User: The target is a DksA C4-type domain-containing protein from Myxococcia.

Target sequence: MSDSSPYTDKANVARWRTRLMHKGMEVNGQLTALLARQNATMATLKLPNEMEPGETKEEKLRRYLNQIIAAQRRLGSEGFGKCATCGVQLPVLALDDAPWLEECGACFAQSHSNALPF

Starting minibinder sequence: SEEEEKKEKVRRLEEALEKHKKKFEETGNLREMREKLVEALKEILGLEEEIDHLAEPFLPYVEVVEKEGDEEFAKEVAKNLTKFVKNIIKVVQ

Modelled complex:
Amino acid sequence: MSDSSPYTDKANVARWRTRLMHKGMEVNGQLTALLARQNATMATLKLPNEMEPGETKEEKLRRYLNQIIAAQRRLGSEGFGKCATCGVQLPVLALDDAPWLEECGACFAQSHSNALPF
Amino acid sequence: SEEEEKKEKVRRLEEALEKHKKKFEETGNLREMREKLVEALKEILGLEEEIDHLAEPFLPYVEVVEKEGDEEFAKEVAKNLTKFVKNIIKVVQ
């Protein structure tokens, strides 16, 4: 039956919203710093093949920023806090720490990539 | 010189930031604050695609403020938008 859910609870949603915003700003700051280093590298050309690592890190940061935005858009709805792979609801405590999570621990371990700390 | 040009860009960005911060404090219009700051960043720095990508994450928060009328959250978003612009100004320096 209909009952209040911790995943739509107003205080929880507000807390997760603030944390998503702050993490988004942190990731945004890292992307901004990468763009500055790309510009500085161009200005001080040293001639070799070192351009690839910065491009890879940028792609990873953009992917994480997209995860944060997607979580914000789902926040307060039934889709928030569910594993994208298996559909299990993530624990509230895990979402308190990392509301941008898209996978449960089991599915994350299977897919392996550890681009953001948990 | 490049140093003088950089200082002028920083000055213009700081001026735009203060102008649109103050306007937000007077009107509560968060969407306008975001749009005007993005316009200023693009005009002064010329990094249009990069600025659009970096500023995009604020849109969901603007939408929440507009739909829910949460003035306290609007102030929090405006504070983070201010930090975003200040971070870009640091990069220009």

Reply: Every structure and every effect on binding described here comes from computation, not experiment.

User: What is your verdict on N87Y: a help, a hindrance, or neither?

Reply: A predicted hindrance. Asn87, on binder helix 4, only grazes the target's Gly29 and Thr32. Tyrosine packs against target Thr32 and Ala33, but the binder's Phe58 loses contact with target Met25. The bulky ring may gain its contacts at the expense of hydrophobic packing elsewhere.

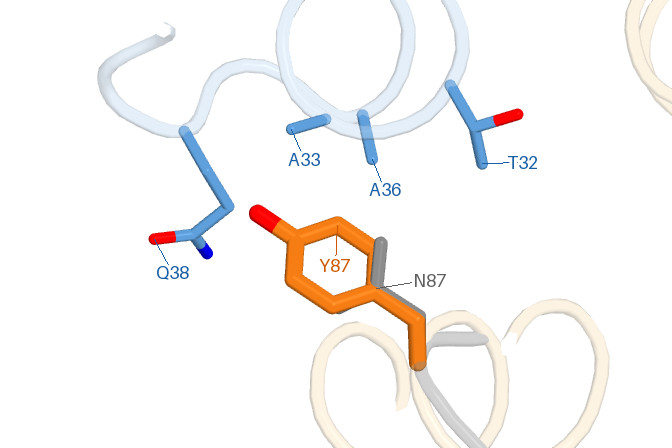
N87Y near target Thr32 and Ala33, with the old binder laid onto the new pose, the old side chain gray, the new one orange and target residues blue. Here and below, any dashes link polar atoms that lie close in one sampled model; the description keeps to bonds found in a majority of the models.

User: Does the E76Y variant bind more tightly than the parent sequence?

Reply: No, predicted binding is weaker. Glu76, on binder helix 4, rests against target Met21 and hydrogen-bonds to target His22. Tyrosine keeps the packing but loses the bond, apparently with nothing to make up for it.

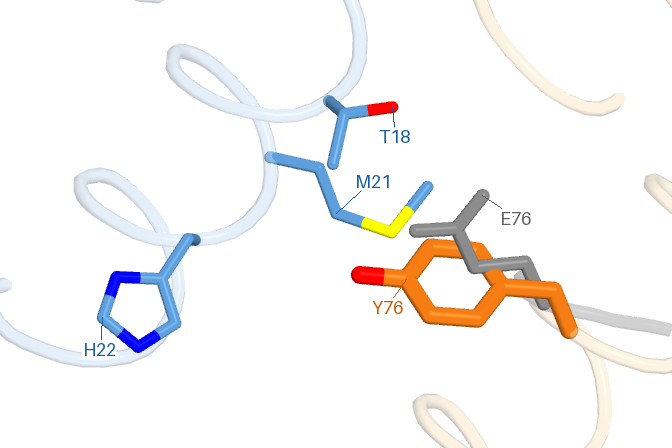
E76Y with target Thr18, Met21 and His22.

User: Where does the N80S variant land relative to the parent sequence?

Reply: Below it, in the predictions. The binder's Asn80, also on helix 4, lies against target Met21 and Met25. Serine is probably too short to cover these methionines, which it only skims. Even a polar residue can be useful for its packing.

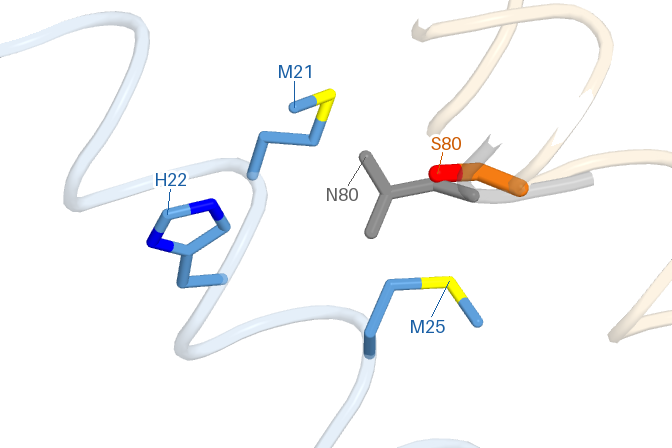
N80S with target Met21, His22 and Met25.

User: Is L54F something I'd regret ordering?

Reply: Probably, as predicted binding gets worse. Leu54, on binder helix 3, packs against target Asn28 and Leu31, and its backbone hydrogen-bonds to Asn28. Phenylalanine trades all of that for contact with target Leu35. The side chain is still hydrophobic, so losing that foothold is the likelier cause.

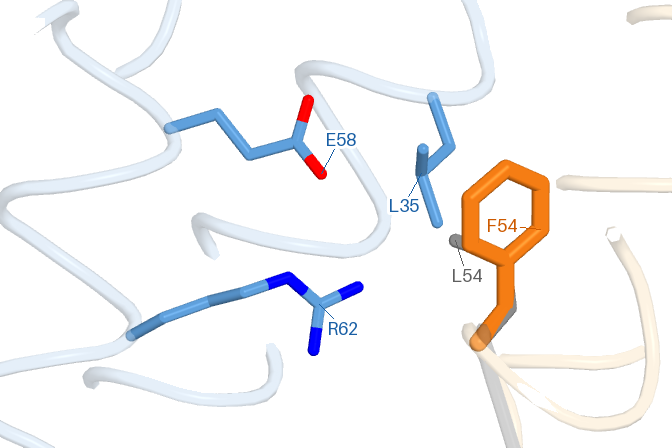
L54F near target Leu35, Glu58 and Arg62, with the old binder laid onto the new pose.

User: Say we engineer F73H into the binder. Gain, loss, or no real change?

Reply: A large predicted loss. Phe73, on binder helix 4, packs against target Arg17 and Met21. With histidine, no reliable bound arrangement emerges, so its contacts cannot be described. A smaller, more polar ring plausibly makes a poorer partner for the methionine and the arginine's hydrocarbon stem.

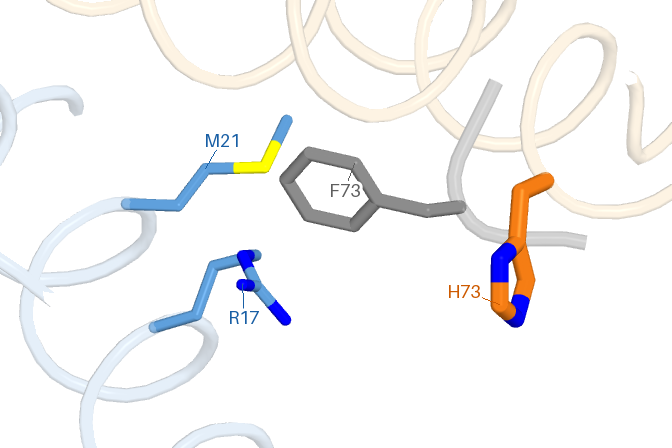
F73H with target Arg17 and Met21.

User: What does Y61L do to binding?

Reply: It strengthens predicted binding, and this variant becomes the parent sequence. Tyr61, on binder helix 3, touches target Met21 and Gln72 and hydrogen-bonds to the Met21 backbone. Leucine gives up that bond and packs against Arg17 and Met21, while the binder's His53 gains a hydrogen bond to target Asn66. A compact aliphatic side chain may let the helix settle more comfortably.

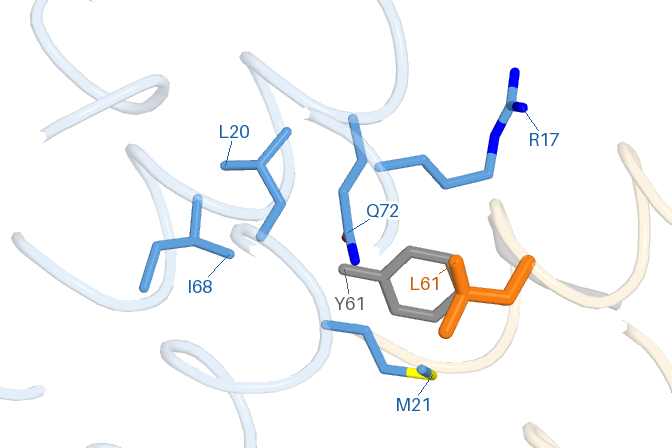
Y61L with target Arg17, Met21 and Gln72.

User: And your verdict on L61F: help, hindrance, or neither?

Reply: A large hindrance, as modelled. Phenylalanine keeps leucine's contacts with target Arg17 and Met21 and adds Gln72, so the contacts alone don't explain the drop. Both aromatic residues fare worse than leucine here, which suggests that a rigid ring fits this spot poorly.

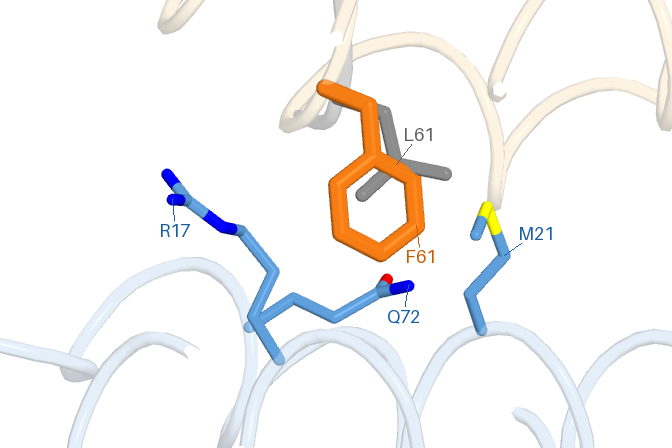
L61F with target Arg17, Met21 and Gln72.

User: Does the F84M variant bind more tightly than the parent sequence?

Reply: No, predicted binding is essentially unchanged. Phe84, on binder helix 4, packs against target Asn28, whereas methionine only brushes Met25 and Asn28. Elsewhere, binder Phe73 gains packing on target Met21, and binder His53 loses its bond to target Asn66. These shifts may cancel out. The parent keeps Phe84.

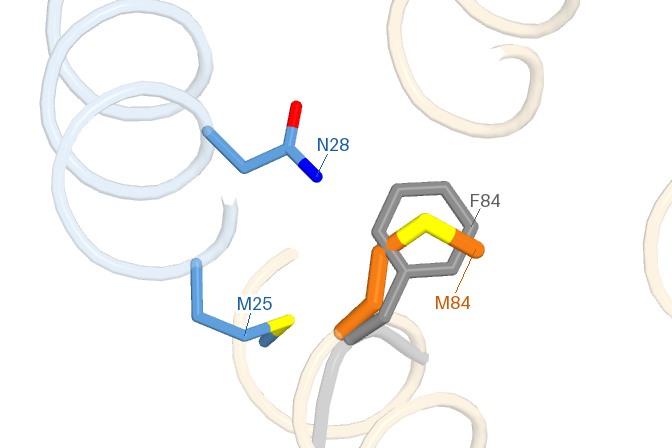
F84M with target Met25 and Asn28.

User: Where does the V91A variant land?

Reply: Above the parent sequence in the predictions, so it is carried forward. Val91, near the end of binder helix 4, presses against target Thr32 and Ala36. Alanine sits only lightly against these and Gln38, while binder Lys83 gains packing on target Met25. Trimming the side chain may let the helix lie better along the target, and alanine also favors helices more than valine does.

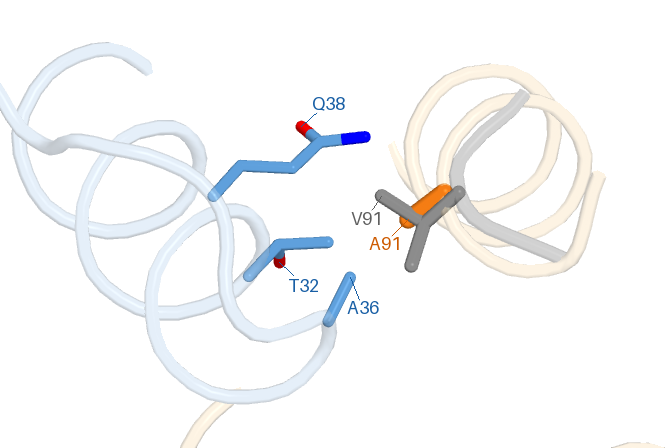
V91A with target Thr32, Ala36 and Gln38.

User: Would I regret ordering P57M?

Reply: No, it improves predicted binding and joins the parent sequence. Pro57, within binder helix 3, packs against target Leu65 and Ile69, with a backbone hydrogen bond to Gln72. Methionine keeps all of this and reaches across to Met21, Gly24, Met25 and Asn28, though binder Phe84 loses touch with target Met25. The flexible hydrophobic chain seems to fill the groove between the target's helices, and removing a proline may also steady the binder's helix.

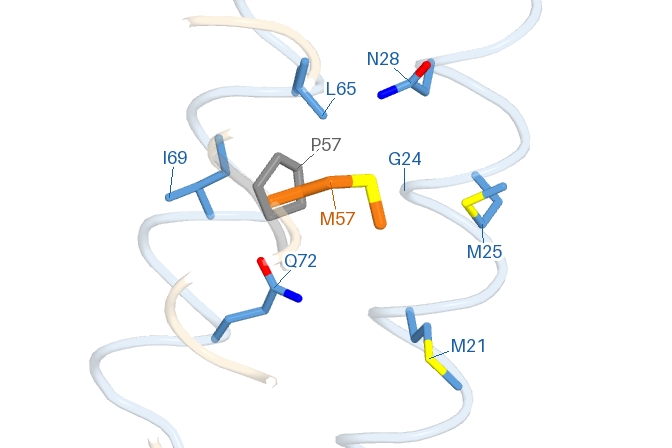
P57M with target Met21, Gly24, Met25, Asn28, Leu65, Ile69 and Gln72.

User: Say we put in M57L. Gain, loss, or no real change?

Reply: No real change is predicted, and Met57 stays. Leucine retains target Gly24, Met25 and the backbone bond to Gln72, but lets go of Met21, Asn28, Leu65 and Ile69. Binder Glu56 and Phe84 also lose their packing on target Ile69 and Asn28, respectively. Methionine's full reach therefore seems dispensable. What may matter is a helix-friendly hydrophobic residue that gets to Gly24 and Met25.

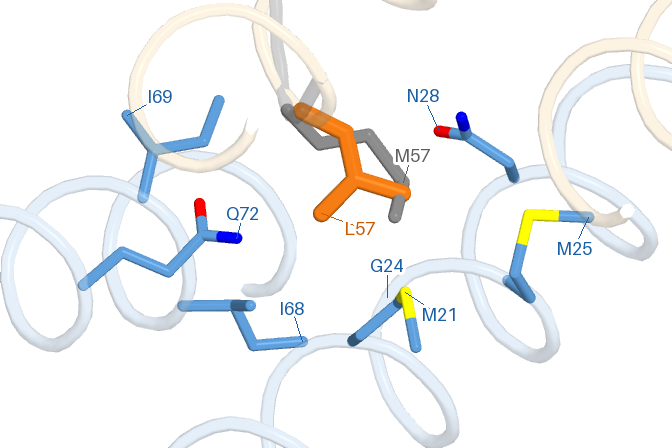
M57L with target Gly24, Met25, Ile69 and Gln72.

User: What does L54Y do to binding?

Reply: Nothing notable, as predicted binding holds steady and Leu54 stays. Tyrosine swaps leucine's packing on target Asn28 for Leu35, but keeps the Leu31 contact and the backbone bond to Asn28. Target Arg62 also gains a salt bridge from binder Glu49 and a hydrogen bond from binder His53. Phenylalanine, in an earlier parent, loses both Leu31 and the Asn28 bond, so a ring seems tolerable when those survive.

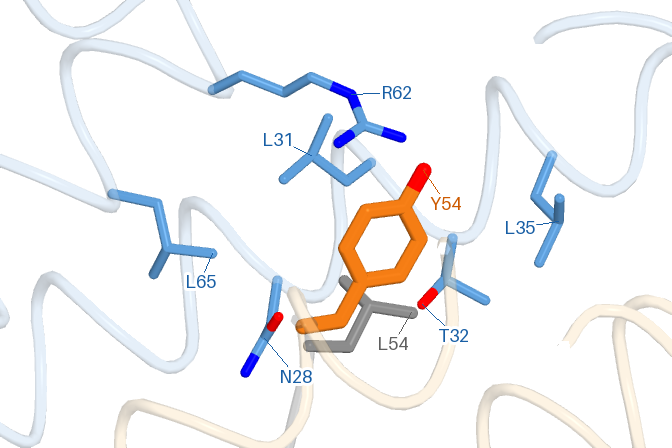
L54Y with target Asn28, Leu31, Leu35 and Arg62.

User: How would you judge E50D: help, hindrance, or neither?

Reply: Neither, according to the predictions, so it is left out. Glu50, on binder helix 3, packs against target Leu35. The shorter aspartate does too, and adds a salt bridge to target Arg62. Such charge pairs often bring little when water can compete for both partners, which may be the case here.

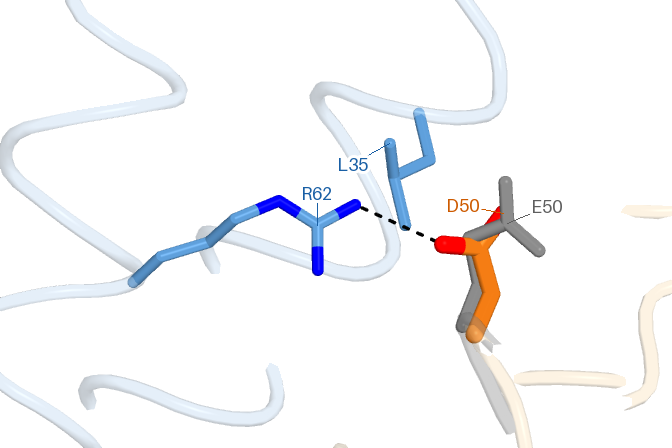
E50D with target Leu35 and Arg62.

User: Does the E76W variant bind more tightly than the parent sequence?

Reply: No, modelled binding is about the same, and Glu76 stays. In this parent, glutamate packs against target Met21 without its earlier bond to His22. Tryptophan spreads over Arg17, Thr18 and Met21. Binder Phe58 gains contact with target Met21, but binder Asn80 loses target Met25. Broader coverage, or having no His22 bond to lose, may explain why tryptophan avoids tyrosine's penalty.

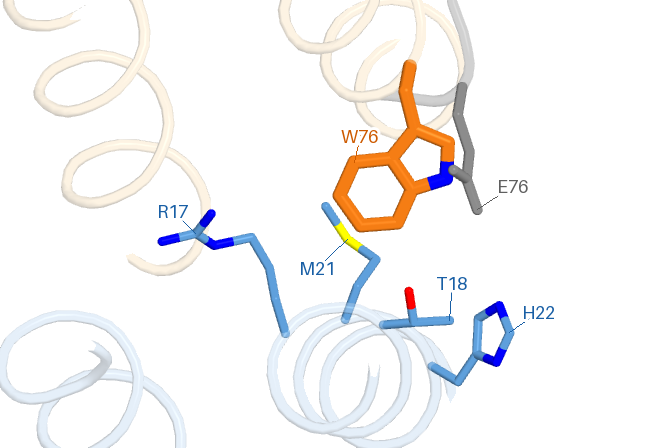
E76W with target Arg17, Thr18, Met21 and His22.

User: Where does the E68T variant land?

Reply: On par with the parent sequence in the predictions, so it is not adopted. Glu68, on binder helix 3, forms a salt bridge with target Arg17 in the starting design but hardly reaches it in this parent. Threonine makes no lasting contact with the target, and there is apparently little left to lose.

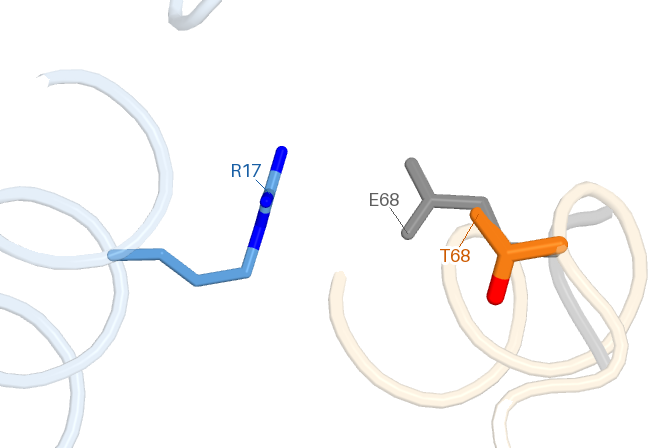
E68T with target Arg17.

User: Is V77I an order I'd regret?

Reply: Not really, since predicted binding is unchanged. Val77, on binder helix 4, makes only glancing contact with target Met21, and isoleucine's extra carbon adds no firmer packing. The parent keeps valine.

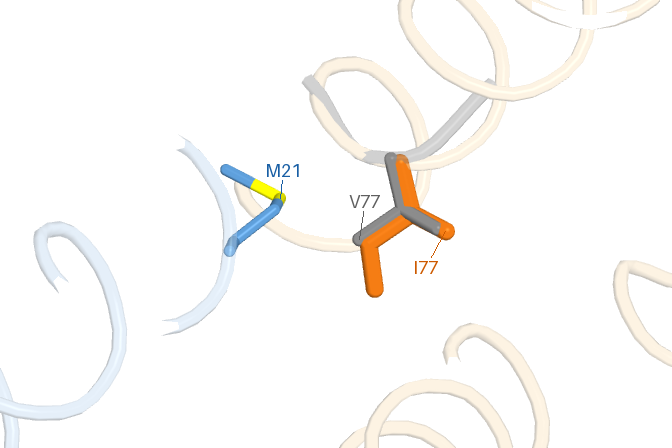
V77I with target Met21.

User: Say we make F84L. Gain, loss, or no real change?

Reply: No real change in predicted binding, so Phe84 remains. Leucine replaces the ring's packing on target Asn28 with light touches on Met25, Asn28 and Thr32, and binder Met57 also loses contact with Asn28. As with methionine at position 84, the ring appears replaceable by another sizeable hydrophobic side chain.

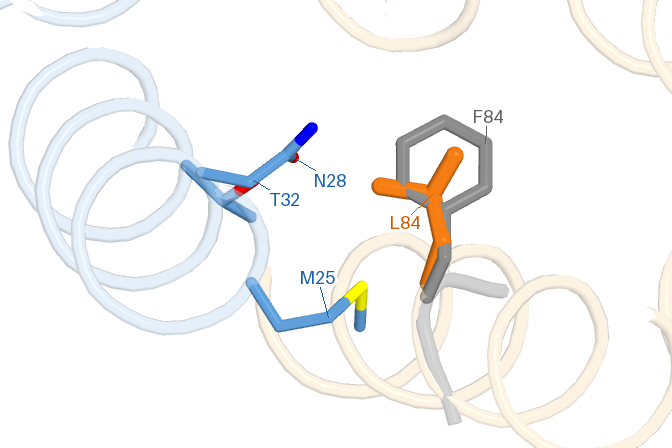
F84L with target Met25, Asn28 and Thr32.

User: Which design comes out best overall?

Reply: The one carrying P57M/Y61L/V91A. Its predicted binding is far better than the starting design's, and its interface is modelled with confidence.

Final sequence: SEEEEKKEKVRRLEEALEKHKKKFEETGNLREMREKLVEALKEILGLEEEIDHLAEMFLPLVEVVEKEGDEEFAKEVAKNLTKFVKNIIKAVQ

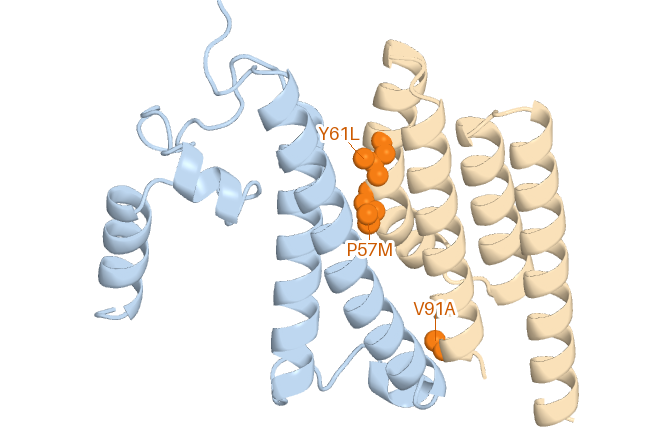
The whole final complex, with the target pale blue, the binder pale orange and side chains that differ from the start as orange spheres.

User: What does this target want from a binder?

Reply: The predictions favor well-fitted, mostly hydrophobic packing from binder helices 3 and 4 around the target's Arg17, Met21, Met25 and Asn28, extending across to Leu65, Ile69 and Gln72.

On binder helix 3, they favor methionine or leucine at 57 and leucine at 61. Position 54 suits leucine or tyrosine, with its backbone bonded to target Asn28 and its side chain on target Leu31. On helix 4, they favor phenylalanine at 73, asparagine's reach at 80 and a small alanine at 91, while 84 accepts phenylalanine, methionine or leucine.

The binder edits to avoid, as modelled, are above all histidine at 73 and phenylalanine at 61, along with tyrosine at 61, 76 or 87, phenylalanine at 54 and serine at 80. Added salt bridges to target Arg62 bring no clear predicted gain, and neither does extra bulk at binder positions 76 or 77. Fit appears to matter more here than simply touching more of the target.